Engineer: One tyrosine stands out on this target: a broad aromatic ring on a surface helix, with a lysine right after it. The target is the ribonuclease P protein component from Oscillospiraceae, possibly one domain of it. It is the protein partner of an RNA that trims transfer RNA precursors. The binder is a 79-residue helical minibinder.

Target: MLYTEILKDSRAFSRLYKKGMFISSAELSAYFLPNKLGVNRFGITVGKKIGNAVKRNRAKRIIRSAYRSEEKRLPVGYDIIFVAREGIEGKKSNEIEWFIGGRLAKGIKTGAGVRQSSLGKNKGVKKPGSGGSGKNNAPKKHDP

Starting binder: YSEREREEMRKELEEIVTSPPEKSKKLYEELLERYKGNVEGIDALIEVAKEMLDKSKDLDTISEIFATLVGLREFLKSQ

This is the structural model for those sequences.
């Protein structure tokens, strides 16, 4: 990876849980928040439903591969945690590339993720007017 | 919740975080069933797990706690 480090800091994980925005698909979720560093940092977690160590390690491997392929499309200066979900079973890295290089990259550039502070009142299901924030974007662009 | 109750929550969450995947999933699902409808209890579980996250130094443990926190938040939302 050219400009990404491994996220190892428990405080960064805690910050992302408390304040991070997120974007989800059937295969994975991505939690993200700006940092004050000149690099990206990323971590991969695997939900309990993924299964044994072989399946968990495969999920991590395809997410890392997809990230490496698409990292140039992401703004620099973000902490990012991927959470593998059950829909990743049987998928290949190219299917994850679409999520990272498309949806995540756009979400970071436009600030279109779901805010953590609003989750206590929202349903996780698609509801008009409160579930997704992708329709009413605040322009929040920055060049890496 | 009292300190004793929070310590019991911590012990249960630690078992969930450290168990092999099949056992962890079973324990986690049993936990959620016991706390169904108990918003205050779920909030307390989340706070205990956040404390565990802040104190953890092992990346694998950190990752497991984060996954647990995400799941608990989704469960809270569904109440």
């Amino acid at each position: 990876m050219l400009y990404t480090e491994i996220l190892k800091d428990s405080r960064a994980f805690s910050r992302l849980y408390k304040k991070g925005m997120f974007i989800s698909s059937a295969e994975l979720s991505a939690y993200f928040l700006p940092n004050k560093l000149g690099v990206n940092r990323f971590g991969i977690t695997v939900g309990k439903k993924i299964g044994n160590a072989v399946k968990r390690n495969r999920a991590k491997r395809i997410i890392r591969s997809a990230y490496r392929s698409e990292e140039k499309r992401l703004p620099v200066g973000y902490d990012i945690i991927f959470v593998a979900r059950e829909g990743i079973e049987g998928k290949k890295s190219n299917e994850i590339e679409w999520f990272i290089g498309g949806r995540l990259a756009k979400g970071i550039k436009t600030g279109a993720g779901v805010r953590q502070s609003s989750l206590g009142k929202n349903k996780g299901v698609k509801k008009p007017g409160s579930g997704g924030s992708g329709k009413n974007n605040a322009p929040k662009k920055h060049d890496p | 919740y009292s300190e004793r109750e929070r310590e019991e929550m911590r012990k249960e969450l630690e078992e969930i975080v450290t168990s092999p995947p099949e056992k962890s999933k079973k324990l986690y699902e049993e936990l959620l069933e016991r706390y169904k409808g108990n918003v205050e209890g779920i909030d307390a579980l989340i706070e205990v797990a956040k404390e565990m996250l802040d104190k953890s130094k092992d990346l694998d443990t950190i990752s497991e706690i984060f996954a647990t926190l995400v799941g608990l938040r989704e469960f809270l939302k569904s109440q």

What does the starting design do at that site?

Analyst: The tyrosine is the target's Tyr17. Binder residues Ile46, Lys50, Phe66, Leu69 and Arg73 all touch it. Phe66 also reaches the target's Phe13, Tyr31, Thr45, Ile81 and Val83, making it the center of the greasy contact. At the charged edge, binder Glu64 forms a salt bridge with the target's Lys48 and Arg56. Every structure here is modelled, and every gain, loss or tie is a calculated estimate, not a measurement.

Engineer: Start with I62L/S63L/K77E, three swaps on helix 4 of the binder. How should this variant be ranked against the starting design?

Analyst: Below it, by a wide margin, in the predictions. Ile62 packed on the target's Ser10 and Phe13, Ser63 only grazed Ile44 and Thr45, and Lys77 had no lasting contact. The variant has no reliable modelled pose, so its new contacts can't be read, and the three swaps can't be told apart. The starting design stays the best so far.

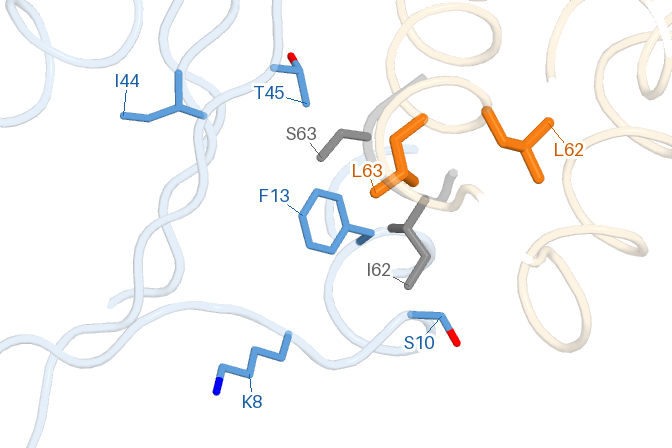
Close-up of I62L and S63L, with the variant laid onto the earlier design's pose: old side chains gray, new ones orange, and target residues Lys8, Ser10, Phe13, Ile44 and Thr45 blue. Throughout, dashed lines are the polar contacts of just the one model drawn; the text follows the consensus of the predictions, so the two can differ.

Engineer: Now S63L alone. Helps, hurts, or neutral?

Analyst: Hurts, and the predicted loss is again large. Ser63 is a small polar residue lying close to the target's Ile44 and Thr45. With leucine there, the model finds no dependable pose. Leucine's extra bulk is a likely reason. Serine stays.

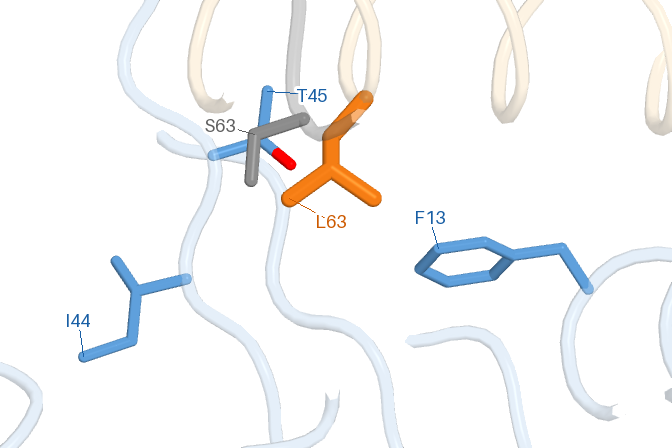
Close-up of S63L with target residues Phe13, Ile44 and Thr45.

Engineer: Next is I46L/I62L/L69K, with Ser63 left alone. Which direction does binding move?

Analyst: Downward, and far, by prediction. Leu46 loses Ile46's hold on the target's Tyr17. Leu62 still touches Ser10 but not Phe13, while Lys69 stays on Tyr17 as Leu69 did. The whole pose shifts, and binder Ser24 gives up its hydrogen bond to Lys48. No single swap can be blamed, and none is kept.

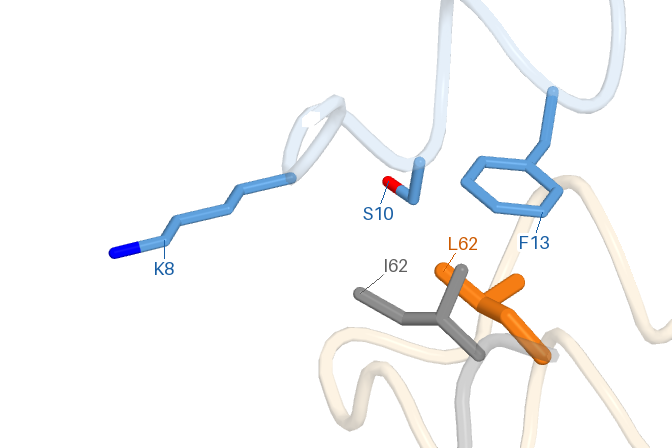
Close-up of I62L with target residues Lys8, Ser10 and Phe13.

Engineer: R73M is a single swap toward the end of helix 4. Where does it rank against the best design so far?

Analyst: Well below it, as modelled. Arg73 hydrogen-bonds to the backbone of the target's Tyr17 and to Gln116, and packs on Tyr17 and Leu119. Met73 keeps only Leu119, and the pose shifts. Methionine can lie on a greasy surface but can't replace arginine's hydrogen bonds, which probably accounts for much of the loss. Arginine stays.

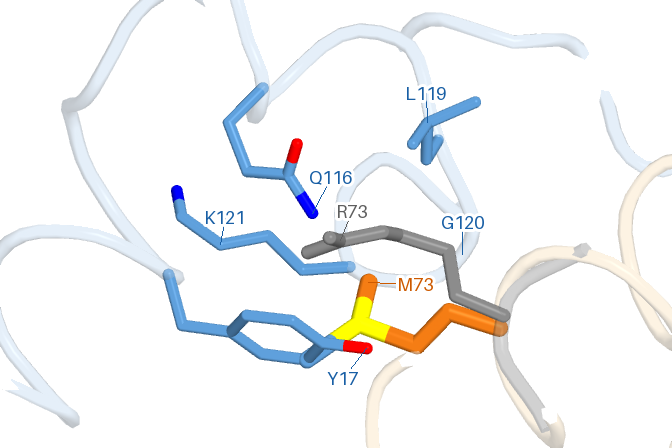
Close-up of R73M, with the old binder laid onto the new pose, and target residues Tyr17, Gln116, Leu119, Gly120 and Lys121.

Engineer: L59Y/F66L/A67M changes the greasy face of helix 4. How do you rate it?

Analyst: It hurts, with a large predicted drop. Leu59 sat on the target's Lys8 and Phe13, Phe66 filled the aromatic center, and Ala67 lightly touched Val46. The variant yields no trustworthy pose. Losing Phe66's ring may matter, but the other two swaps came with it, so that remains a guess. All three are dropped.

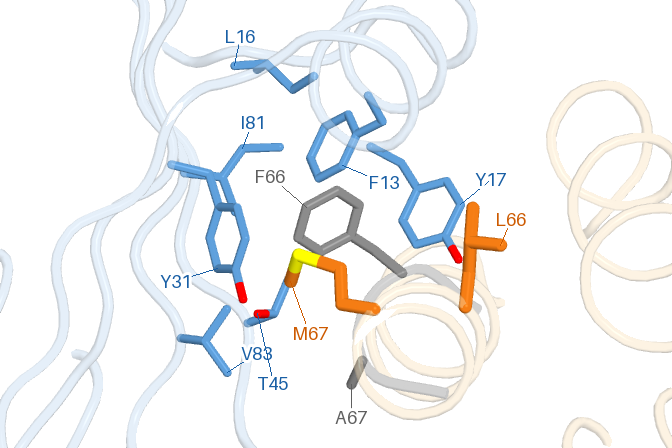
Close-up of F66L and A67M, with the variant laid onto the earlier design's pose, and target residues Phe13, Leu16, Tyr17, Tyr31, Thr45, Ile81 and Val83.

Engineer: K50Q/D54K/T68V takes in two positions on helix 3 and one on helix 4. Which way does binding go?

Analyst: Upward, a plain predicted gain. Lys50 packed on the target's Tyr17 and Lys18; Gln50 keeps Tyr17. Asp54 had a hydrogen bond to Ser14, whereas Lys54 makes one to Ser10 through its backbone and brings its positive charge close to Lys18. Thr68 brushed Lys48, and Val68 has no lasting contact. These contacts don't explain the gain, and the credit can't be divided. All three swaps carry forward.

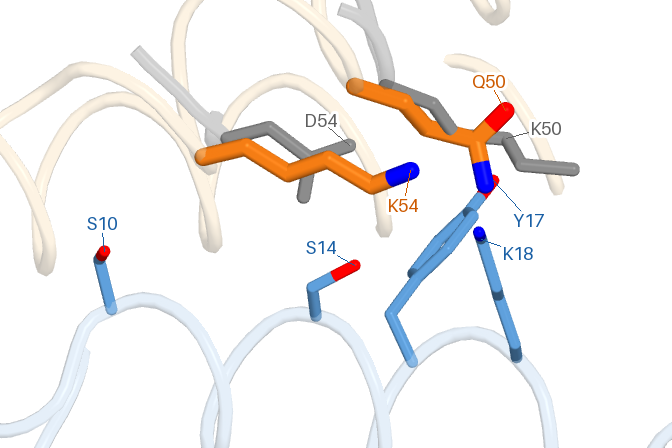
Close-up of K50Q and D54K with target residues Ser10, Ser14, Tyr17 and Lys18.

Engineer: On that new best design, try T61A. Above, below or level?

Analyst: Level, by prediction. Residue 61 is on helix 4 but has no lasting contact with the target, either as threonine or as alanine. That fits a position that plays little part in binding. Threonine stays.

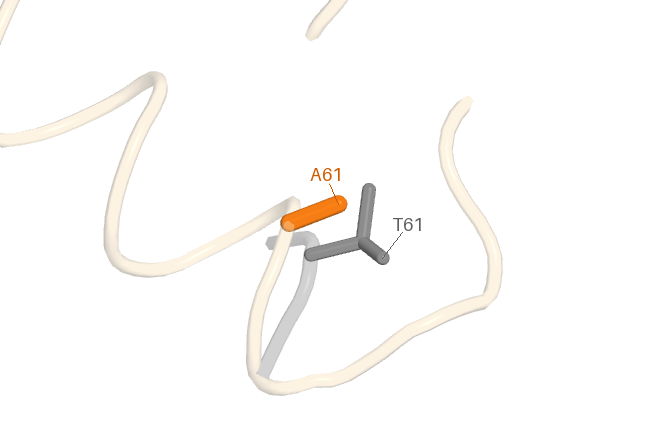
Close-up of T61A, with no target residue near enough to be drawn.

Engineer: K25Q is on helix 2, where Lys25 has no steady contact. Helps, hurts, or neutral?

Analyst: Helps, a plain gain in the predictions. Gln25 hydrogen-bonds to the backbone of the target's Lys49 and packs on Gly51. Nearby, binder Pro21 now rests on Ala53 and Arg56, and Glu22 pairs backbone to backbone with Gly51. Phe66 loses Thr45, and Leu69 loses a backbone hydrogen bond to Tyr17. Removing a positive charge beside the target's lysines may also help. K25Q joins the best design so far.

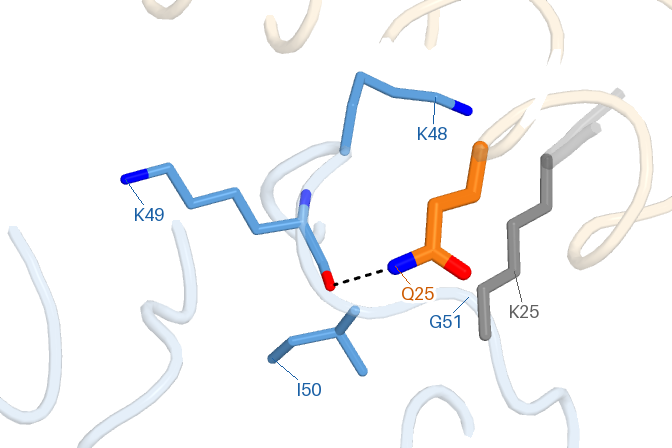
Close-up of K25Q with target residues Lys48, Lys49, Ile50 and Gly51.

Engineer: Glu22 is now well engaged, so what about E22L? Which direction?

Analyst: Nowhere; predicted binding stays flat. Glu22 pairs with Gly51 through the backbone, hydrogen-bonds to the backbone of Ala53, and packs on Gly51 and Asn52. Leu22 keeps only the packing on Gly51. Those losses would suggest a penalty, so the contacts don't explain the tie. Glutamate stays.

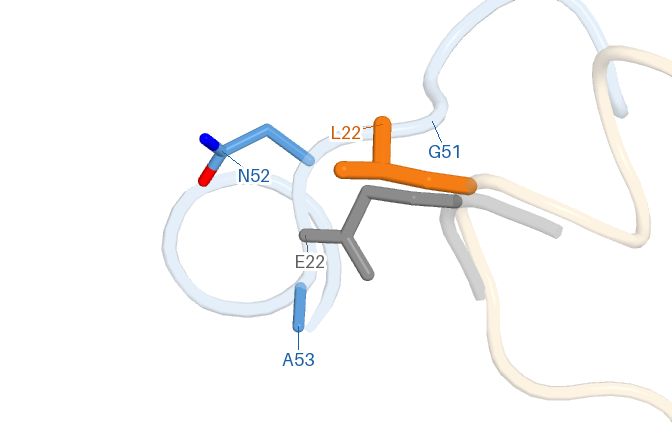
Close-up of E22L with target residues Gly51, Asn52 and Ala53.

Engineer: P21M/L59I/L69Y keeps all three positions greasy. How does it rank against the best design so far?

Analyst: Far below, in the model's estimate. Met21 keeps Pro21's contacts with Ala53 and Arg56 and adds Gly51 and Asn52. Ile59 still packs on Lys8 and Phe13, and Tyr69 on Tyr17. However, the pose shifts and Glu22 loses its contacts with Gly51 and Asn52. The swapped positions themselves don't show why the loss is so large. None is kept.

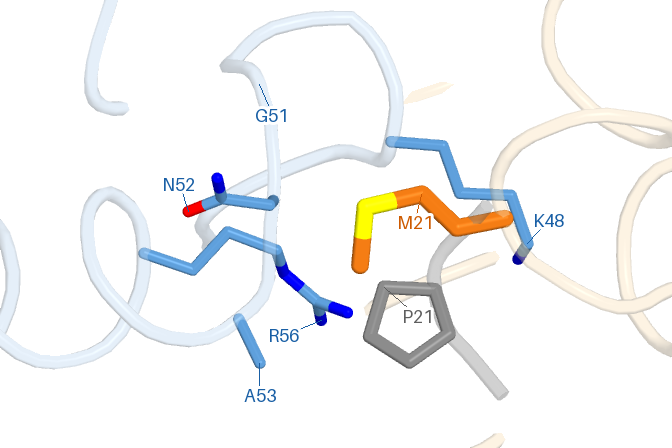
Close-up of P21M with target residues Lys48, Gly51, Asn52, Ala53 and Arg56.

Engineer: Y28F removes one hydroxyl on helix 2. How would you rate it?

Analyst: Neutral, as predicted. Tyr28 packs on the target's Lys48, and Phe28 does the same. The ring is retained, so the hydroxyl seems to add little here. Tyrosine stays.

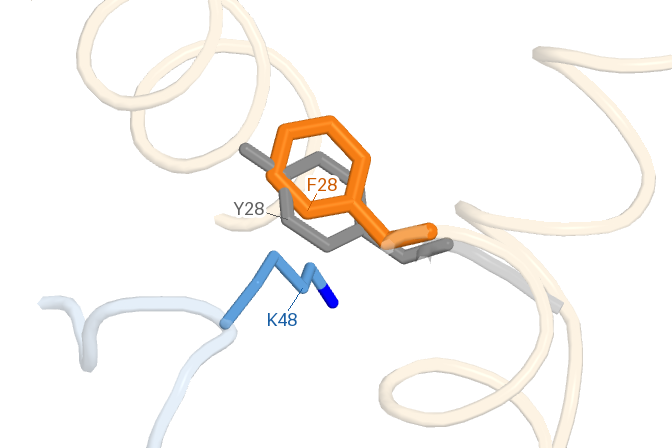
Close-up of Y28F with target residue Lys48.

Engineer: E64D keeps the negative charge on a shorter side chain. Does binding move up, down or nowhere?

Analyst: Downward, a plain predicted loss. Glu64's salt bridge with the target's Lys48 and Arg56 disappears, leaving Asp64 just skimming Val46 and Lys48. Pro21 also comes off Ala53 and Arg56. New hydrogen bonds from binder Val17, Ser19 and Ser63 don't make up for this. Aspartate is probably too short to keep the bridge. Glutamate stays.

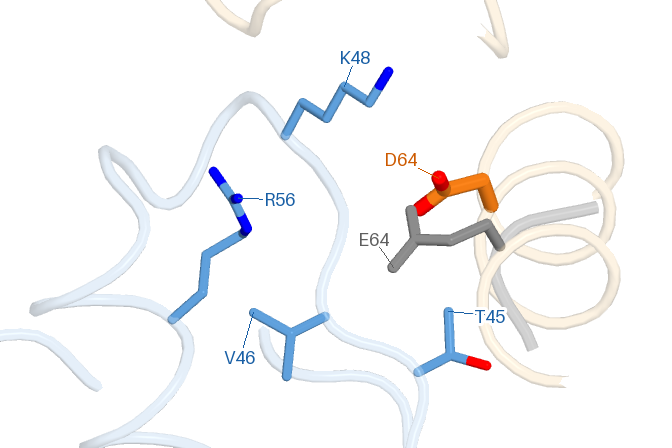
Close-up of E64D with target residues Thr45, Val46, Lys48 and Arg56.

Engineer: E22H/L69E/S78F returns to two familiar positions and adds one near the end of the chain. Where does it rank?

Analyst: Far below the best design so far, by prediction. His22 loses all of Glu22's steady contacts, Glu69 still packs on Tyr17, and residue 78 has no lasting contact before or after. The pose shifts, and Lys54 loses its backbone hydrogen bond to Ser10. E22L was tolerated, so position 22 alone is not clearly to blame. All three are dropped.

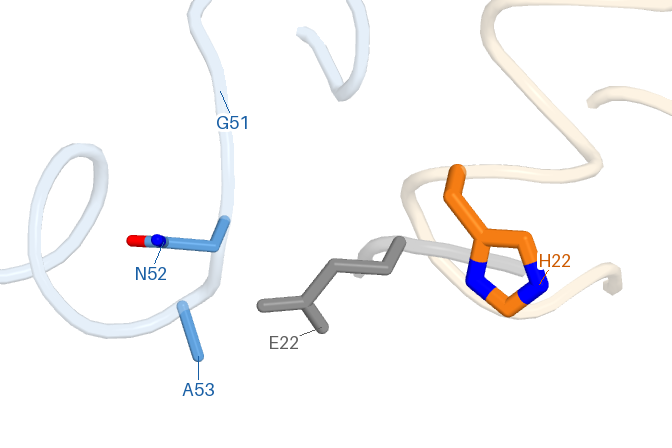
Close-up of E22H with target residues Gly51, Asn52 and Ala53.

Engineer: L53E/V70A/E74I puts a charge on helix 3 and makes two changes on helix 4. Helps, hurts, or neutral?

Analyst: Hurts, with a large predicted loss. Glu53 keeps Leu53's contact with Phe13 but loses Ser14. Ala70 stays on Tyr31 and adds Val83, while residue 74 only skims Arg85 either way. The pose shifts, and Pro21 and Glu22 lose contacts around Gly51, Ala53 and Arg56. A charge against Phe13 is a plausible cost, though not one isolated here. Nothing carries forward.

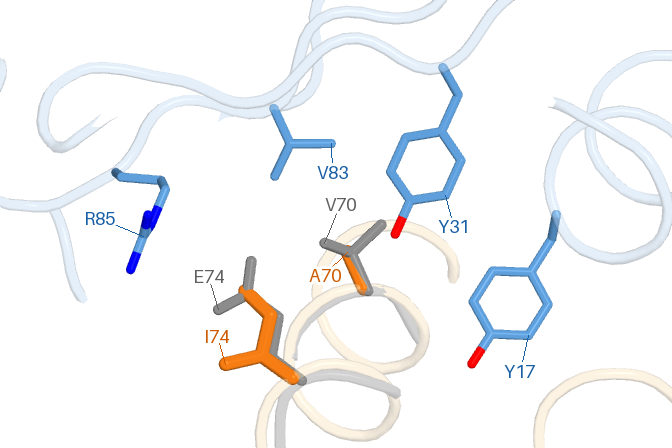
Close-up of V70A and E74I, with the old binder laid onto the new pose, and target residues Tyr17, Tyr31, Val83 and Arg85.

Engineer: S63R/F66W/L69K puts larger side chains at 63 and 66. Which direction?

Analyst: Downward, steeply, in the predictions. In the best design so far, Ser63 makes a backbone hydrogen bond to Thr45, Phe66 packs among Phe13, Leu16, Tyr17, Tyr31, Ile81 and Val83, and Leu69 covers Tyr17. The variant gives no pose worth trusting. Added bulk may be the trouble, as S63L alone also failed, but the swaps can't be separated. None is kept.

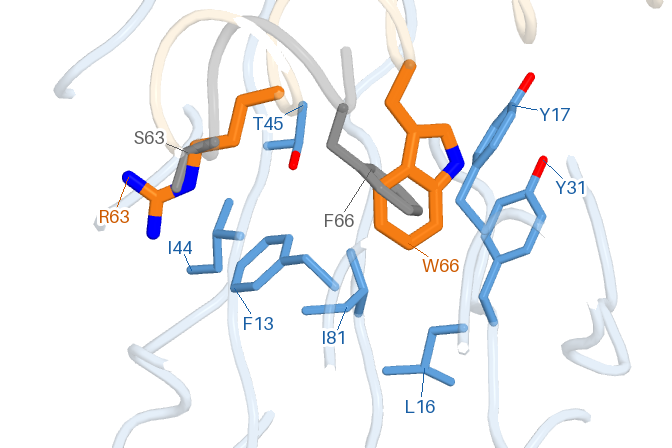
Close-up of S63R and F66W with target residues Phe13, Leu16, Tyr17, Tyr31, Ile44, Thr45 and Ile81.

Engineer: E64R/L69Y/Q79E reverses the charge at 64. How does it rank?

Analyst: Far below, as computed. Arg64 has no salt bridge and just grazes Thr45 and Lys48. Tyr69 stays on Tyr17, and residue 79 has no steady contact either way. Ile46 also comes off Tyr17. Positive charge facing Lys48 and Arg56 is a likely part of the problem, though the swaps came together. The best design so far stands.

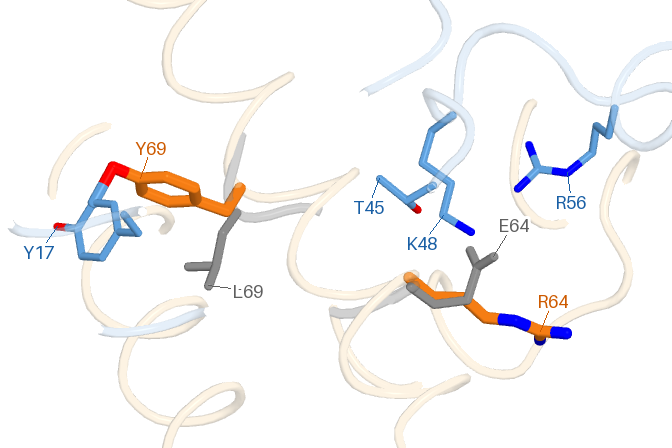
Close-up of E64R and L69Y with target residues Tyr17, Thr45, Lys48 and Arg56.

Engineer: So which design finishes as the overall best?

Analyst: The one carrying K25Q/K50Q/D54K/T68V, predicted to bind far better than the starting design.

Final binder: YSEREREEMRKELEEIVTSPPEKSQKLYEELLERYKGNVEGIDALIEVAQEMLKKSKDLDTISEIFAVLVGLREFLKSQ

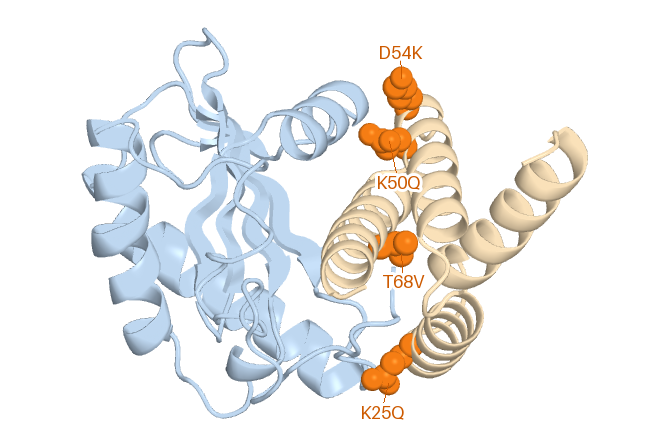
The whole final complex, target pale blue and binder pale orange, with the side chains that differ from the start as orange spheres.

Engineer: What does this target want from a binder?

Analyst: The predictions favor a greasy helical face with polar groups at its edges. Phe66 sits at the center, against Phe13, Tyr17 and Tyr31. Leucine and tryptophan there appeared only in failed combinations, so phenylalanine is the safer choice, not a proven need. Ile46, Leu53, Leu59, Ile62 and Leu69 support it. Changes at these positions also failed only in company, so keeping them is cautious advice.

The clearest lessons come from single swaps. Position 64 favors glutamate, long enough and negative enough to bridge Lys48 and Arg56. Position 73 favors arginine, which hydrogen-bonds around Tyr17 and Gln116. Position 63 favors a small serine, and leucine there is best avoided. Position 25 favors glutamine over lysine, reaching the backbone at Lys49.

Positions 22, 28 and 61 look more forgiving, at least to E22L, Y28F and T61A. Gln50, Lys54 and Val68 are favored as a set, with their separate shares unknown. Above all, the predictions advise against crowding the strand near Thr45, or setting positive charge at position 64 against the target's own.